Interviewer: What chemical problem does this site pose?

Designer: The target, a DUF2087 domain-containing protein from Fusibacter ferrireducens, presents helices flanked by loops carrying both acidic and basic side chains. An antibody has to cover nonpolar patches while satisfying the polar groups around them. Every structure and binding effect discussed here is predicted by computation, not measured.

Interviewer: The target sequence is: MQQGIERFLDEEGKLKLWPAKKAVQEQIYAHLAQKFTPGRDYTEHEVNAILASWHTFGDLFLLRRGLIESGWLLRERNGSRYWRNPERNEEQA

The starting antibody Fv is: VH: EVQLVESGGGLIQPGGSLRLSCAASGLTLSNRILHWVRQAPGKGLEWVSVLLPLDLAFYADSVKGRFTISRNNSKNTLYLQMNSLRAEDTAIYYCARTMYFTIGSWGQGTLVTVSS VL: DIQMTQSPSSVSASVGDRVTITCRASQGIGKSLAWYQQKPGKAPQLLIYAASKLPSGVPPRFSGSGSGTDFTLTITSLQPEDFASYYCQQSRYIRRPTFGGGTKVEIK

This is the structural model for those sequences.
């Protein structure tokens, strides 16, 4: 969260810009994953509300897909349940 | 300049209802994380509720089922509907918005007194 | 829920003193810890975020440190306007922030 991504955040801590470099994108996914409680299950609505809380540009699909594809979040195939990947916590970054 | 101004506090009997308002200026409340936090006289801070974008809300266990947080975007106002009030709900109620990843800017508070 | 244990509950100090307030979380919260200052009769104001960062306008005599479960707020040279109550608050999860019990800093 520190100096690697801070320039992409506004004063409220919301992601205001999507970076071009994949390495920075991975840091952003790690950062967004930290907004989810380990061990808690989330509905898709809850995931969307949390993502909407922490970014400004309105692209929930981009962010949710990226969290799933990066392995920071896991889900049921039917989208009924999302949860934070216990194999990827903030200490791994 | 961003201002949050609470209103609607007052004296109410146990079991009664009251709606608090938080009017915002200099800031649009839509799609923002908004909190209610209370402080009983002479006591510490207690988080009450949060409203997220897409109208997802969470509540402290002590108020769940009795209080409802909501917002009216056209009036740029946050609300706390308080039902089945108890003496222990007596407090100054603050509305607040997120800054710097946390509860950042606070209103001045409105006093709710629940007493027979 | 994450319990926040704050100490001391009060401290008496003179202008110019160094004051240290501690806060312990019941489980790890990384650096997701905020400090608030509340002067008598006023709303709280954010003093420190992310354990150690100062919002614009907060004097540099305030500093925060810590990570995980143990956190410290330090005032390096107490001023008369620092007479207030101070609260820590975990901001790890948006849906259930919790506050410490508070520390009243009294002049003298």
């Amino acid at each position: 969260m520190q100096q690697g991504i801070e320039r992409f955040l506004d004063e409220e801590g919301k992601l205001k810009l999507w970076p071009a470099k994949k390495a920075v994108q991975e840091q952003i996914y790690a950062h967004l994953a930290q907004k989810f409680t380990p061990g808690r299950d989330y509905t898709e609505h809850e995931v969307n509300a949390i993502l909407a809380s922490w970014h400004t540009f309105g692209d929930l699909f981009l962010l949710r897909r990226g969290l799933i594809e990066s392995g920071w979040l896991l889900r049921e195939r039917n989208g009924s349940r999302y949860w934070r990947n216990p194999e990827r916590n903030e200490e791994q970054a | 300049e961003v201002q949050l101004v609470e209103s609607g506090g007052g004296l109410i009997q146990p079991g009664g209802s009251l709606r608090l308002s938080c009017a915002a200026s200099g800031l649009t409340l839509s799609n923002r994380i908004l909190h209610w936090v209370r402080q009983a006289p002479g006591k510490g801070l207690e988080w009450v509720s949060v409203l997220l974008p897409l109208d997802l809300a969470f509540y402290a266990d002590s108020v769940k089922g009795r209080f409802t947080i909501s917002r009216n975007n056209s009036k740029n106002t946050l609300y706390l509907q308080m039902n089945s009030l108890r003496a222990e709900d007596t407090a100054i109620y603050y509305c607040a918005r997120t800054m710097y990843f946390t509860i950042g800017s606070w209103g001045q508070g409105t006093l709710v007194t629940v007493s027979s | 829920d994450i319990q926040m244990t704050q100490s001391p509950s009060s401290v008496s100090a003179s202008v110019g003193d160094r004051v240290t307030i501690t806060c312990r979380a019941s489980q790890g919260i990384g650096k997701s810890l905020a400090w608030y200052q509340q002067k008598p009769g006023k709303a709280p104001q954010l003093l420190i975020y992310a354990a150690s960062k100062l919002p614009s306008g907060v004097p540099p005599r305030f500093s925060g440190s810590g990570s995980g479960t143990d956190f410290t707020l330090t005032i390096t040279s107490l001023q008369p306007e620092d007479f207030a109550s101070y609260y820590c608050q975990q901001s790890r999860y948006i849906r259930r922030p919790t506050f410490g019990g508070g520390t009243k800093v009294e002049i003298k």

Numbering runs sequentially along each chain, and residues not marked heavy or light belong to the target. What happens with heavy Asn31→Lys, heavy Met99→Lys and light Tyr93→Thr?

Designer: Heavy Asn31 hydrogen-bonds through its backbone to Lys14, heavy Met99 grazes Glu11 and Glu12, and light Tyr93 lies against Phe36, Thr37 and Pro38. This design is expected to be a much weaker binder, with no reliable placement on the target. Losing the tyrosine's broad surface may contribute.

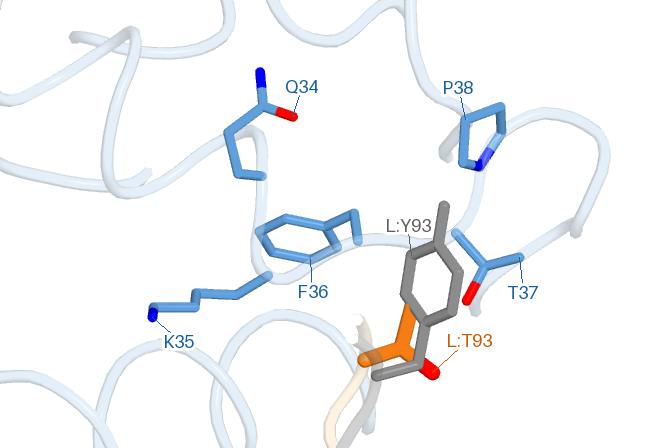
Light Tyr93→Thr near Phe36, Thr37 and Pro38, with the old side chain gray, the new one orange and target residues blue. These views use one predicted model apiece and draw its polar contacts as dashes; only those that persist from model to model count as bonds in the text.

Interviewer: How about heavy Arg32→His, Leu54→Val, Tyr100→Phe and Phe101→Trp?

Designer: Heavy Arg32 forms a salt bridge with Glu12, and heavy Leu54 touches Asn48 and Ala49. Heavy Tyr100 and Phe101 bond backbone to backbone with Glu11 and Glu12, respectively. The modelled interaction gets far weaker, and its geometry is uncertain. Mostly neutral histidine is probably a poor partner for Glu12, though the mutations cannot be separated.

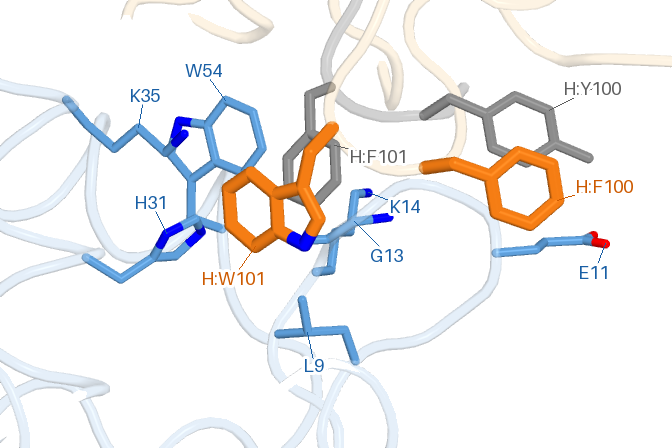
Heavy Phe101→Trp and Tyr100→Phe near Leu9, Glu11, Gly13 and His31.

Interviewer: And heavy Ile33→Leu, Thr98→Leu and Tyr100→Trp, with light Ala50→Pro?

Designer: Heavy Ile33 rests on Ser53 and Trp54, heavy Thr98 brushes Glu12 and Trp54, heavy Tyr100 has its backbone bond to Glu11, and light Ala50 meets Met1. The predicted effect is strongly negative. With no dependable structure, I can only suspect crowding or a loop distorted by proline.

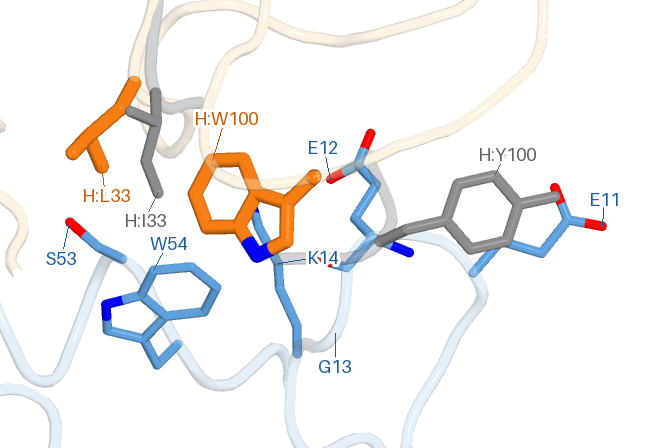
Heavy Tyr100→Trp and Ile33→Leu overlaid on the parent's pose, near Glu11, Ser53 and Trp54.

Interviewer: What about heavy Leu54→Phe, Thr98→Leu and Phe101→Gly, plus light Ile94→Ser?

Designer: Heavy Leu54 sits on Asn48 and Ala49, its backbone bonded to His45. Heavy Phe101 contacts Met1, Leu9, Gly13 and His31, while heavy Thr98 and light Ile94 just reach Trp54. The modelled interaction gets stronger, making this the parent sequence.

Heavy Phe54 extends the packing to His45, Ala52 and Leu60, and heavy Leu98 settles against Trp54. Light Ser94 hydrogen-bonds to Trp54 and the Lys35 backbone. Heavy Gly101 keeps the backbone bond to Glu12. Together, these contacts apparently outweigh the ring lost there.

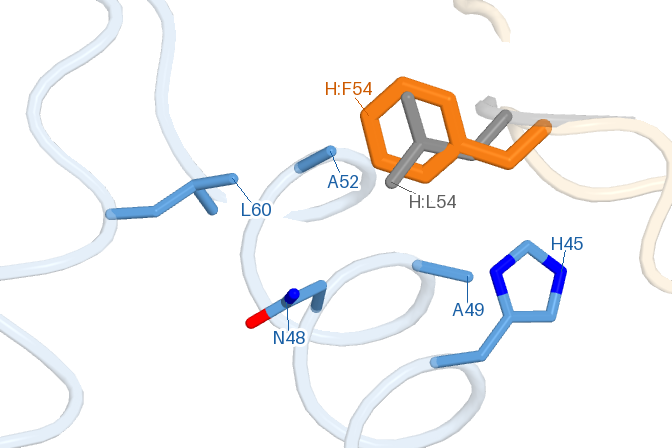
Heavy Leu54→Phe among His45, Asn48, Ala49, Ala52 and Leu60.

Interviewer: From that parent, what do heavy Pro53→Glu, light Lys31→Glu and light Tyr93→Thr do?

Designer: Heavy Pro53 lies on Ala52 and Ser53, light Lys31 has no lasting target contact, and light Tyr93 covers Phe36 through Pro38. A much weaker binder is expected, without a trustworthy pose. Threonine at light 93 is a recurring suspect, but the added negative charge could also matter.

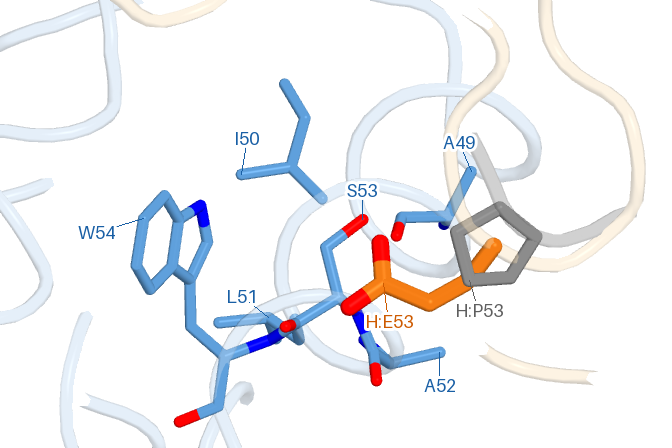
Heavy Pro53→Glu overlaid on the parent's pose, beside Ala52 and Ser53.

Interviewer: Take heavy Phe54→Tyr and Leu56→Tyr, with light Arg92→Leu and Tyr93→Ile.

Designer: Heavy Phe54 spans the helical patch around Ala49, and heavy Leu56 touches Glu46 and Ala49. Light Arg92 bonds to Gln34 and Glu91, and light Tyr93 leans on the Pro38 loop. The predicted effect is large and negative, leaving no credible complex. The neighboring tyrosines may be too bulky or polar for that helix face.

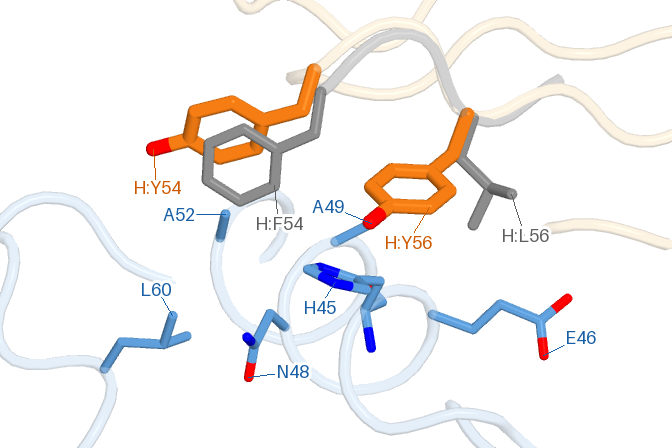
Heavy Phe54→Tyr and Leu56→Tyr near His45, Glu46, Ala49 and Leu60.

Interviewer: What follows from heavy Pro53→Lys with light Arg92→Trp and Tyr93→Asp?

Designer: Heavy Pro53 contacts Ala52 and Ser53, light Arg92 pairs with Glu91, and light Tyr93 covers Phe36 through Pro38. The modelled interaction is about unchanged, so the parent sequence stays. Heavy Lys53 adds a backbone hydrogen bond to Ser53, light Trp92 meets Pro38, and light Asp93 hydrogen-bonds to Thr37. These gains may offset the lost salt bridge and reduced packing by heavy Phe54.

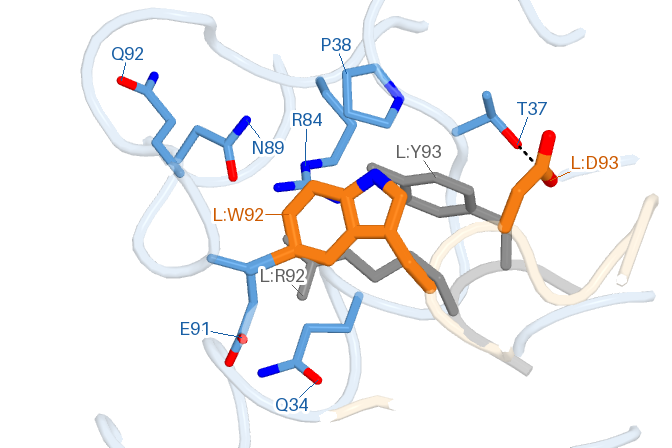
Light Arg92→Trp and Tyr93→Asp near Gln34, Thr37, Pro38 and Glu91.

Interviewer: And heavy Pro53→Glu paired with light Arg95→Pro?

Designer: Heavy Pro53 sits on Ala52 and Ser53, and light Arg95 lies close to the similarly charged Arg40. This design is expected to be a stronger binder and becomes the parent sequence.

Heavy Glu53 keeps the packing and makes the same backbone bond as lysine did, so the bond probably depends on the amide hydrogen that proline lacks. Light Pro95 makes no persistent contact but removes a likely repulsion. Either mutation could drive the gain.

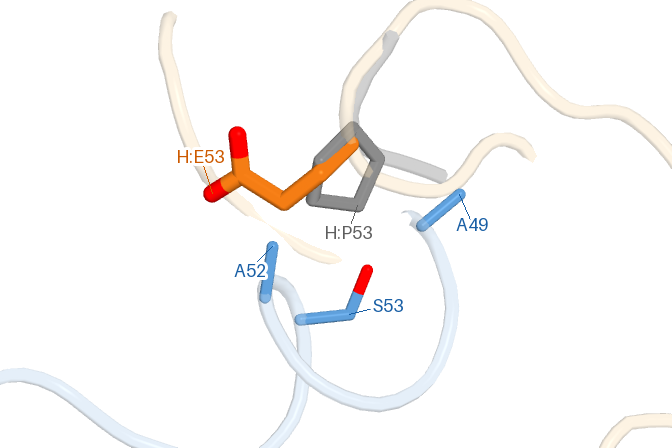
Heavy Pro53→Glu beside Ala49, Ala52 and Ser53.

Interviewer: How does that parent respond to heavy Phe58→Leu, Arg97→Pro and Leu98→Phe?

Designer: Heavy Phe58 skims Arg40, heavy Arg97 makes a salt bridge to Glu12, and heavy Leu98 fits against Glu12 and Trp54. The modelled interaction gets much weaker, and no clear binding mode emerges. Proline cannot replace that charge pair and may also bend the base of heavy CDR3.

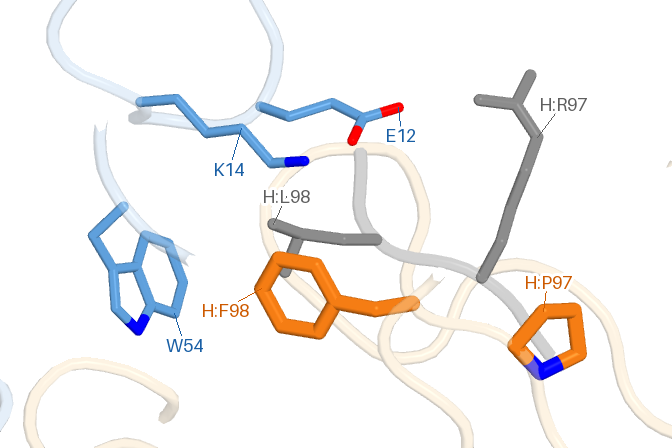
Heavy Leu98→Phe and Arg97→Pro near Glu12, Lys14 and Trp54.

Interviewer: Consider heavy Leu56→Lys and Leu98→His, with light Lys31→Thr.

Designer: Heavy Leu56 contacts Glu46, Ala49 and Ile50, heavy Leu98 contacts Glu12 and Trp54, and light Lys31 has no regular partner. Here the predicted effect is sharply negative, with the pose unresolved. Polar replacements for both leucines plausibly spoil their nonpolar packing, even with Glu46 near the new lysine.

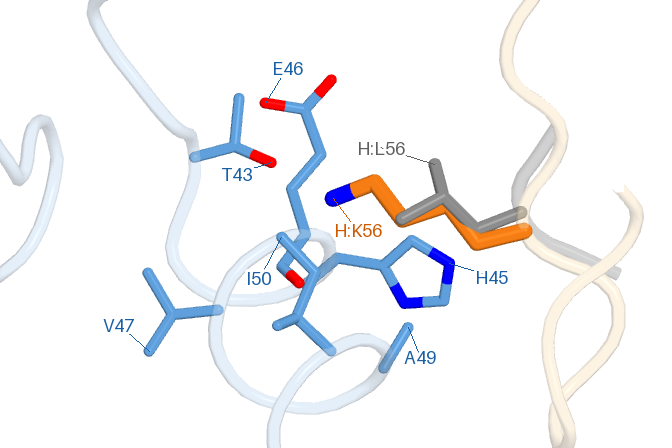
Heavy Leu56→Lys overlaid on the parent's pose, near Glu46, Ala49 and Ile50.

Interviewer: What of heavy Leu52→Pro and Leu56→Val, with light Ser32→Ala?

Designer: Heavy Leu52 and Leu56 line the helix, at Ser53 and around Ala49, respectively. Light Ser32 only grazes Gln2 and Gln34. I expect a far weaker binder, and its position is uncertain. Proline might reshape heavy CDR2, and valine might fall short of the helix.

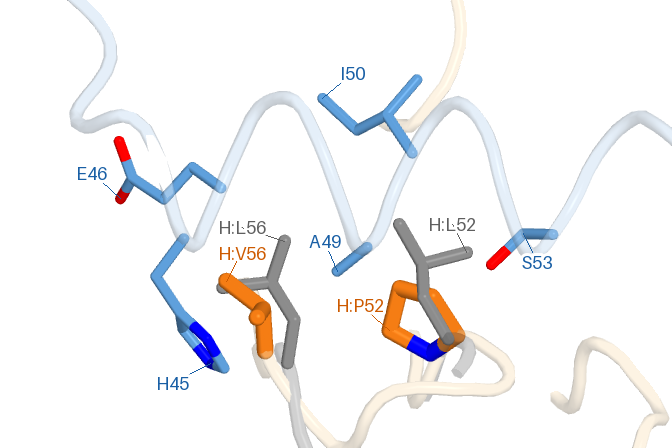
Heavy Leu56→Val and Leu52→Pro overlaid on the parent's pose, near Glu46, Ala49 and Ser53.

Interviewer: Then heavy Arg32→Tyr and Phe58→Asp, with light Arg92→Glu?

Designer: Heavy Arg32 pairs with Glu12, light Arg92 now pairs with Glu90, and heavy Phe58 has a faint contact with Arg40. The modelled interaction gets far weaker and lacks a convincing arrangement. Both salt bridges lose their positive partner, and the new glutamate could repel Glu90 and Glu91.

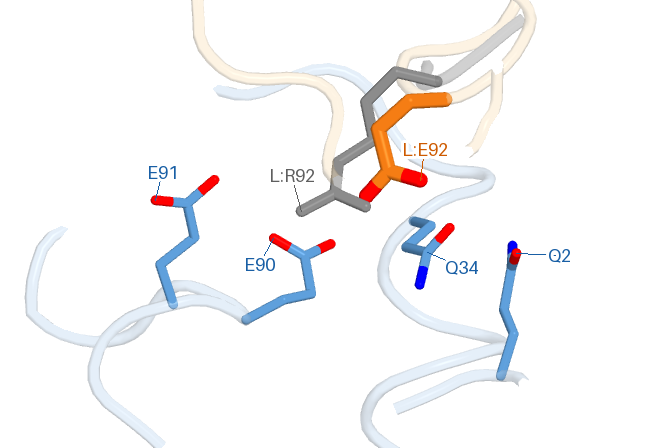
Light Arg92→Glu overlaid on the parent's pose, near Gln34, Glu90 and Glu91.

Interviewer: What do heavy Tyr100→Phe and light Tyr93→Thr do together?

Designer: Heavy Tyr100 binds Glu11 backbone to backbone, and light Tyr93 in this parent rests on Gln34 and Pro38. The predicted effect is negative. Heavy Phe100 preserves the bond, whereas light Thr93 scarcely reaches Gln34. That points to lost packing at light 93, without the compensating hydrogen bond that aspartate makes.

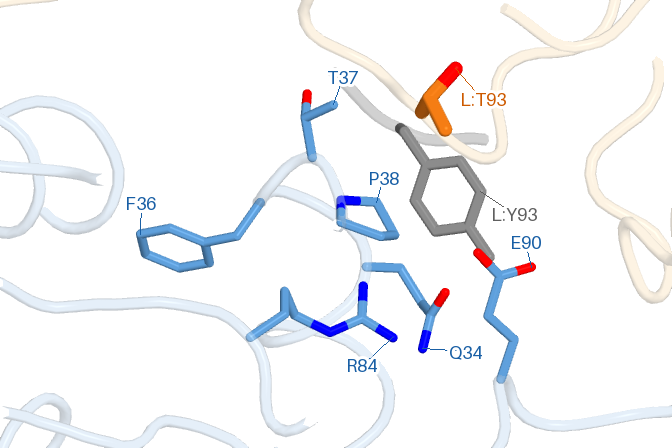
Light Tyr93→Thr near Gln34, Thr37 and Pro38.

Interviewer: And heavy Glu53→Pro with heavy Phe54→Met?

Designer: Heavy Glu53 has its backbone bond to Ser53, and heavy Phe54 covers His45, Asn48, Ala49 and Ala52. This design is expected to be a weaker binder. Proline gives up the bond, and methionine reaches only Asn48 and Ala49, as leucine did. Both losses probably loosen the hold on the helix.

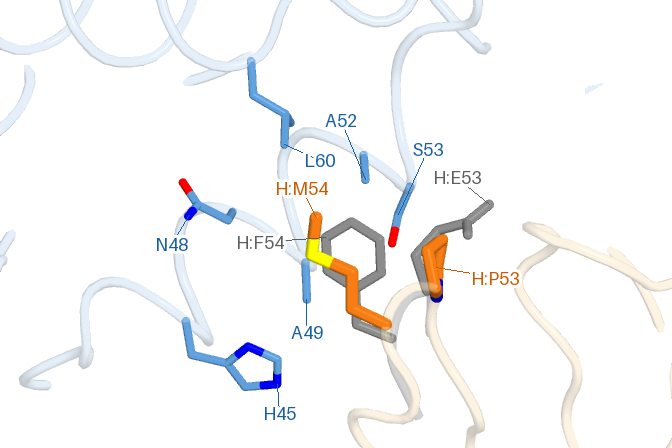
Heavy Phe54→Met and Glu53→Pro near His45, Asn48, Ala49, Ala52 and Ser53.

Interviewer: How about heavy Asn31→Lys with light Ser32→Asn and Arg92→Met?

Designer: Heavy Asn31 bonds through its backbone to Lys14, light Ser32 brushes Gln2 and Gln34, and light Arg92 has its salt bridge to Glu90. The predicted effect is positive, and this becomes the parent sequence.

Heavy Lys31 retains the backbone bond, light Asn32 hydrogen-bonds to Gln34, and light Ser94 gains packing against Trp54. Light Met92 only skims Gln34 and Lys35, so the salt bridge seems dispensable. Asparagine's longer reach may help, though no design isolates it.

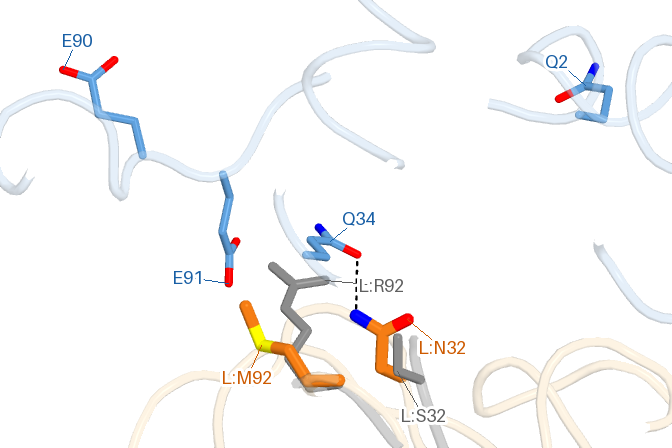
Light Arg92→Met and Ser32→Asn near Gln2, Gln34, Glu90 and Glu91.

Interviewer: What happens with heavy Leu56→Met and Arg97→Lys, plus light Gly30→Thr and Tyr93→Arg?

Designer: Heavy Leu56 touches Glu46 and Ala49, and heavy Arg97 pairs with Glu12. Light Gly30 bonds through its backbone to Glu91, and light Tyr93 lies on Thr37 and Pro38. The modelled interaction gets weaker, so the parent stays.

Heavy Met56 adds contact with His45, and heavy Lys97 keeps the salt bridge. Light Arg93 bonds to the Gln34 and Phe36 backbones but approaches Arg84, while light Thr30 loses the Glu91 bond. Repulsion and that lost bond may outweigh the gains.

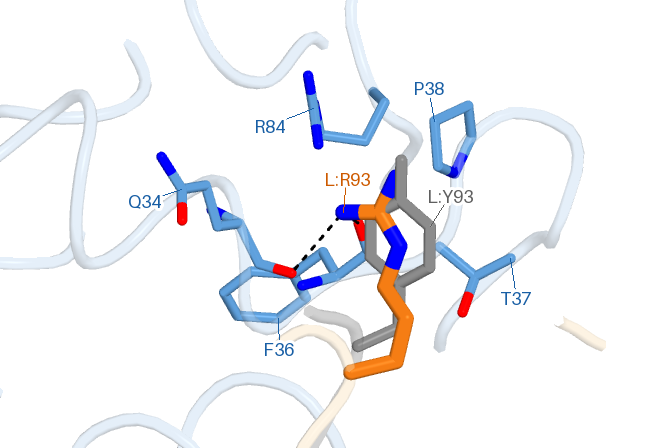
Light Tyr93→Arg near Gln34, Phe36, Thr37, Pro38 and Arg84.

Interviewer: Which design comes out best overall?

Designer: The one carrying heavy Lys31, Glu53, Phe54, Leu98 and Gly101 with light Asn32, Met92, Ser94 and Pro95. It is expected to be a much stronger binder than the start, and its interface is predicted with confidence.

Its sequence is: VH: EVQLVESGGGLIQPGGSLRLSCAASGLTLSKRILHWVRQAPGKGLEWVSVLLEFDLAFYADSVKGRFTISRNNSKNTLYLQMNSLRAEDTAIYYCARLMYGTIGSWGQGTLVTVSS VL: DIQMTQSPSSVSASVGDRVTITCRASQGIGKNLAWYQQKPGKAPQLLIYAASKLPSGVPPRFSGSGSGTDFTLTITSLQPEDFASYYCQQSMYSPRPTFGGGTKVEIK

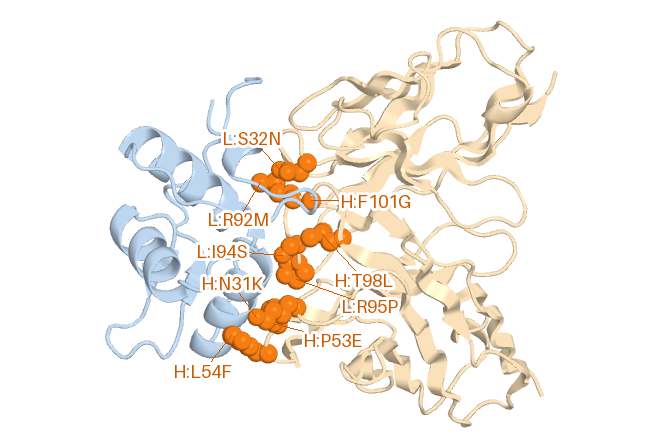
The final complex, with the target pale blue, the binder pale orange and side chains that differ from the start as orange spheres.

Interviewer: So what does this target want from a binder?

Designer: The predictions favor nonpolar coverage of the helix from His45 to Trp54: phenylalanine at heavy 54, leucines at heavy 52, 56 and 98, and isoleucine at heavy 33. Heavy 53 should leave its backbone free to bond with Ser53. Glu12 suits positive partners at heavy 32 and 97, while heavy 100 and 101 hold Glu11 and Glu12 through backbone bonds, with glycine sufficient at 101.

On the light chain, they favor small polar side chains at 32 and 94, glycine at 30, tyrosine at 93 against Thr37 and Pro38, and Lys53 paired with Glu6.

They argue against proline at heavy 52, 53 or 97, polar replacements for the packing leucines, threonine at light 93, and positive charge beside Arg40 or Arg84. Because the mutations come in groups, each of these preferences remains an inference.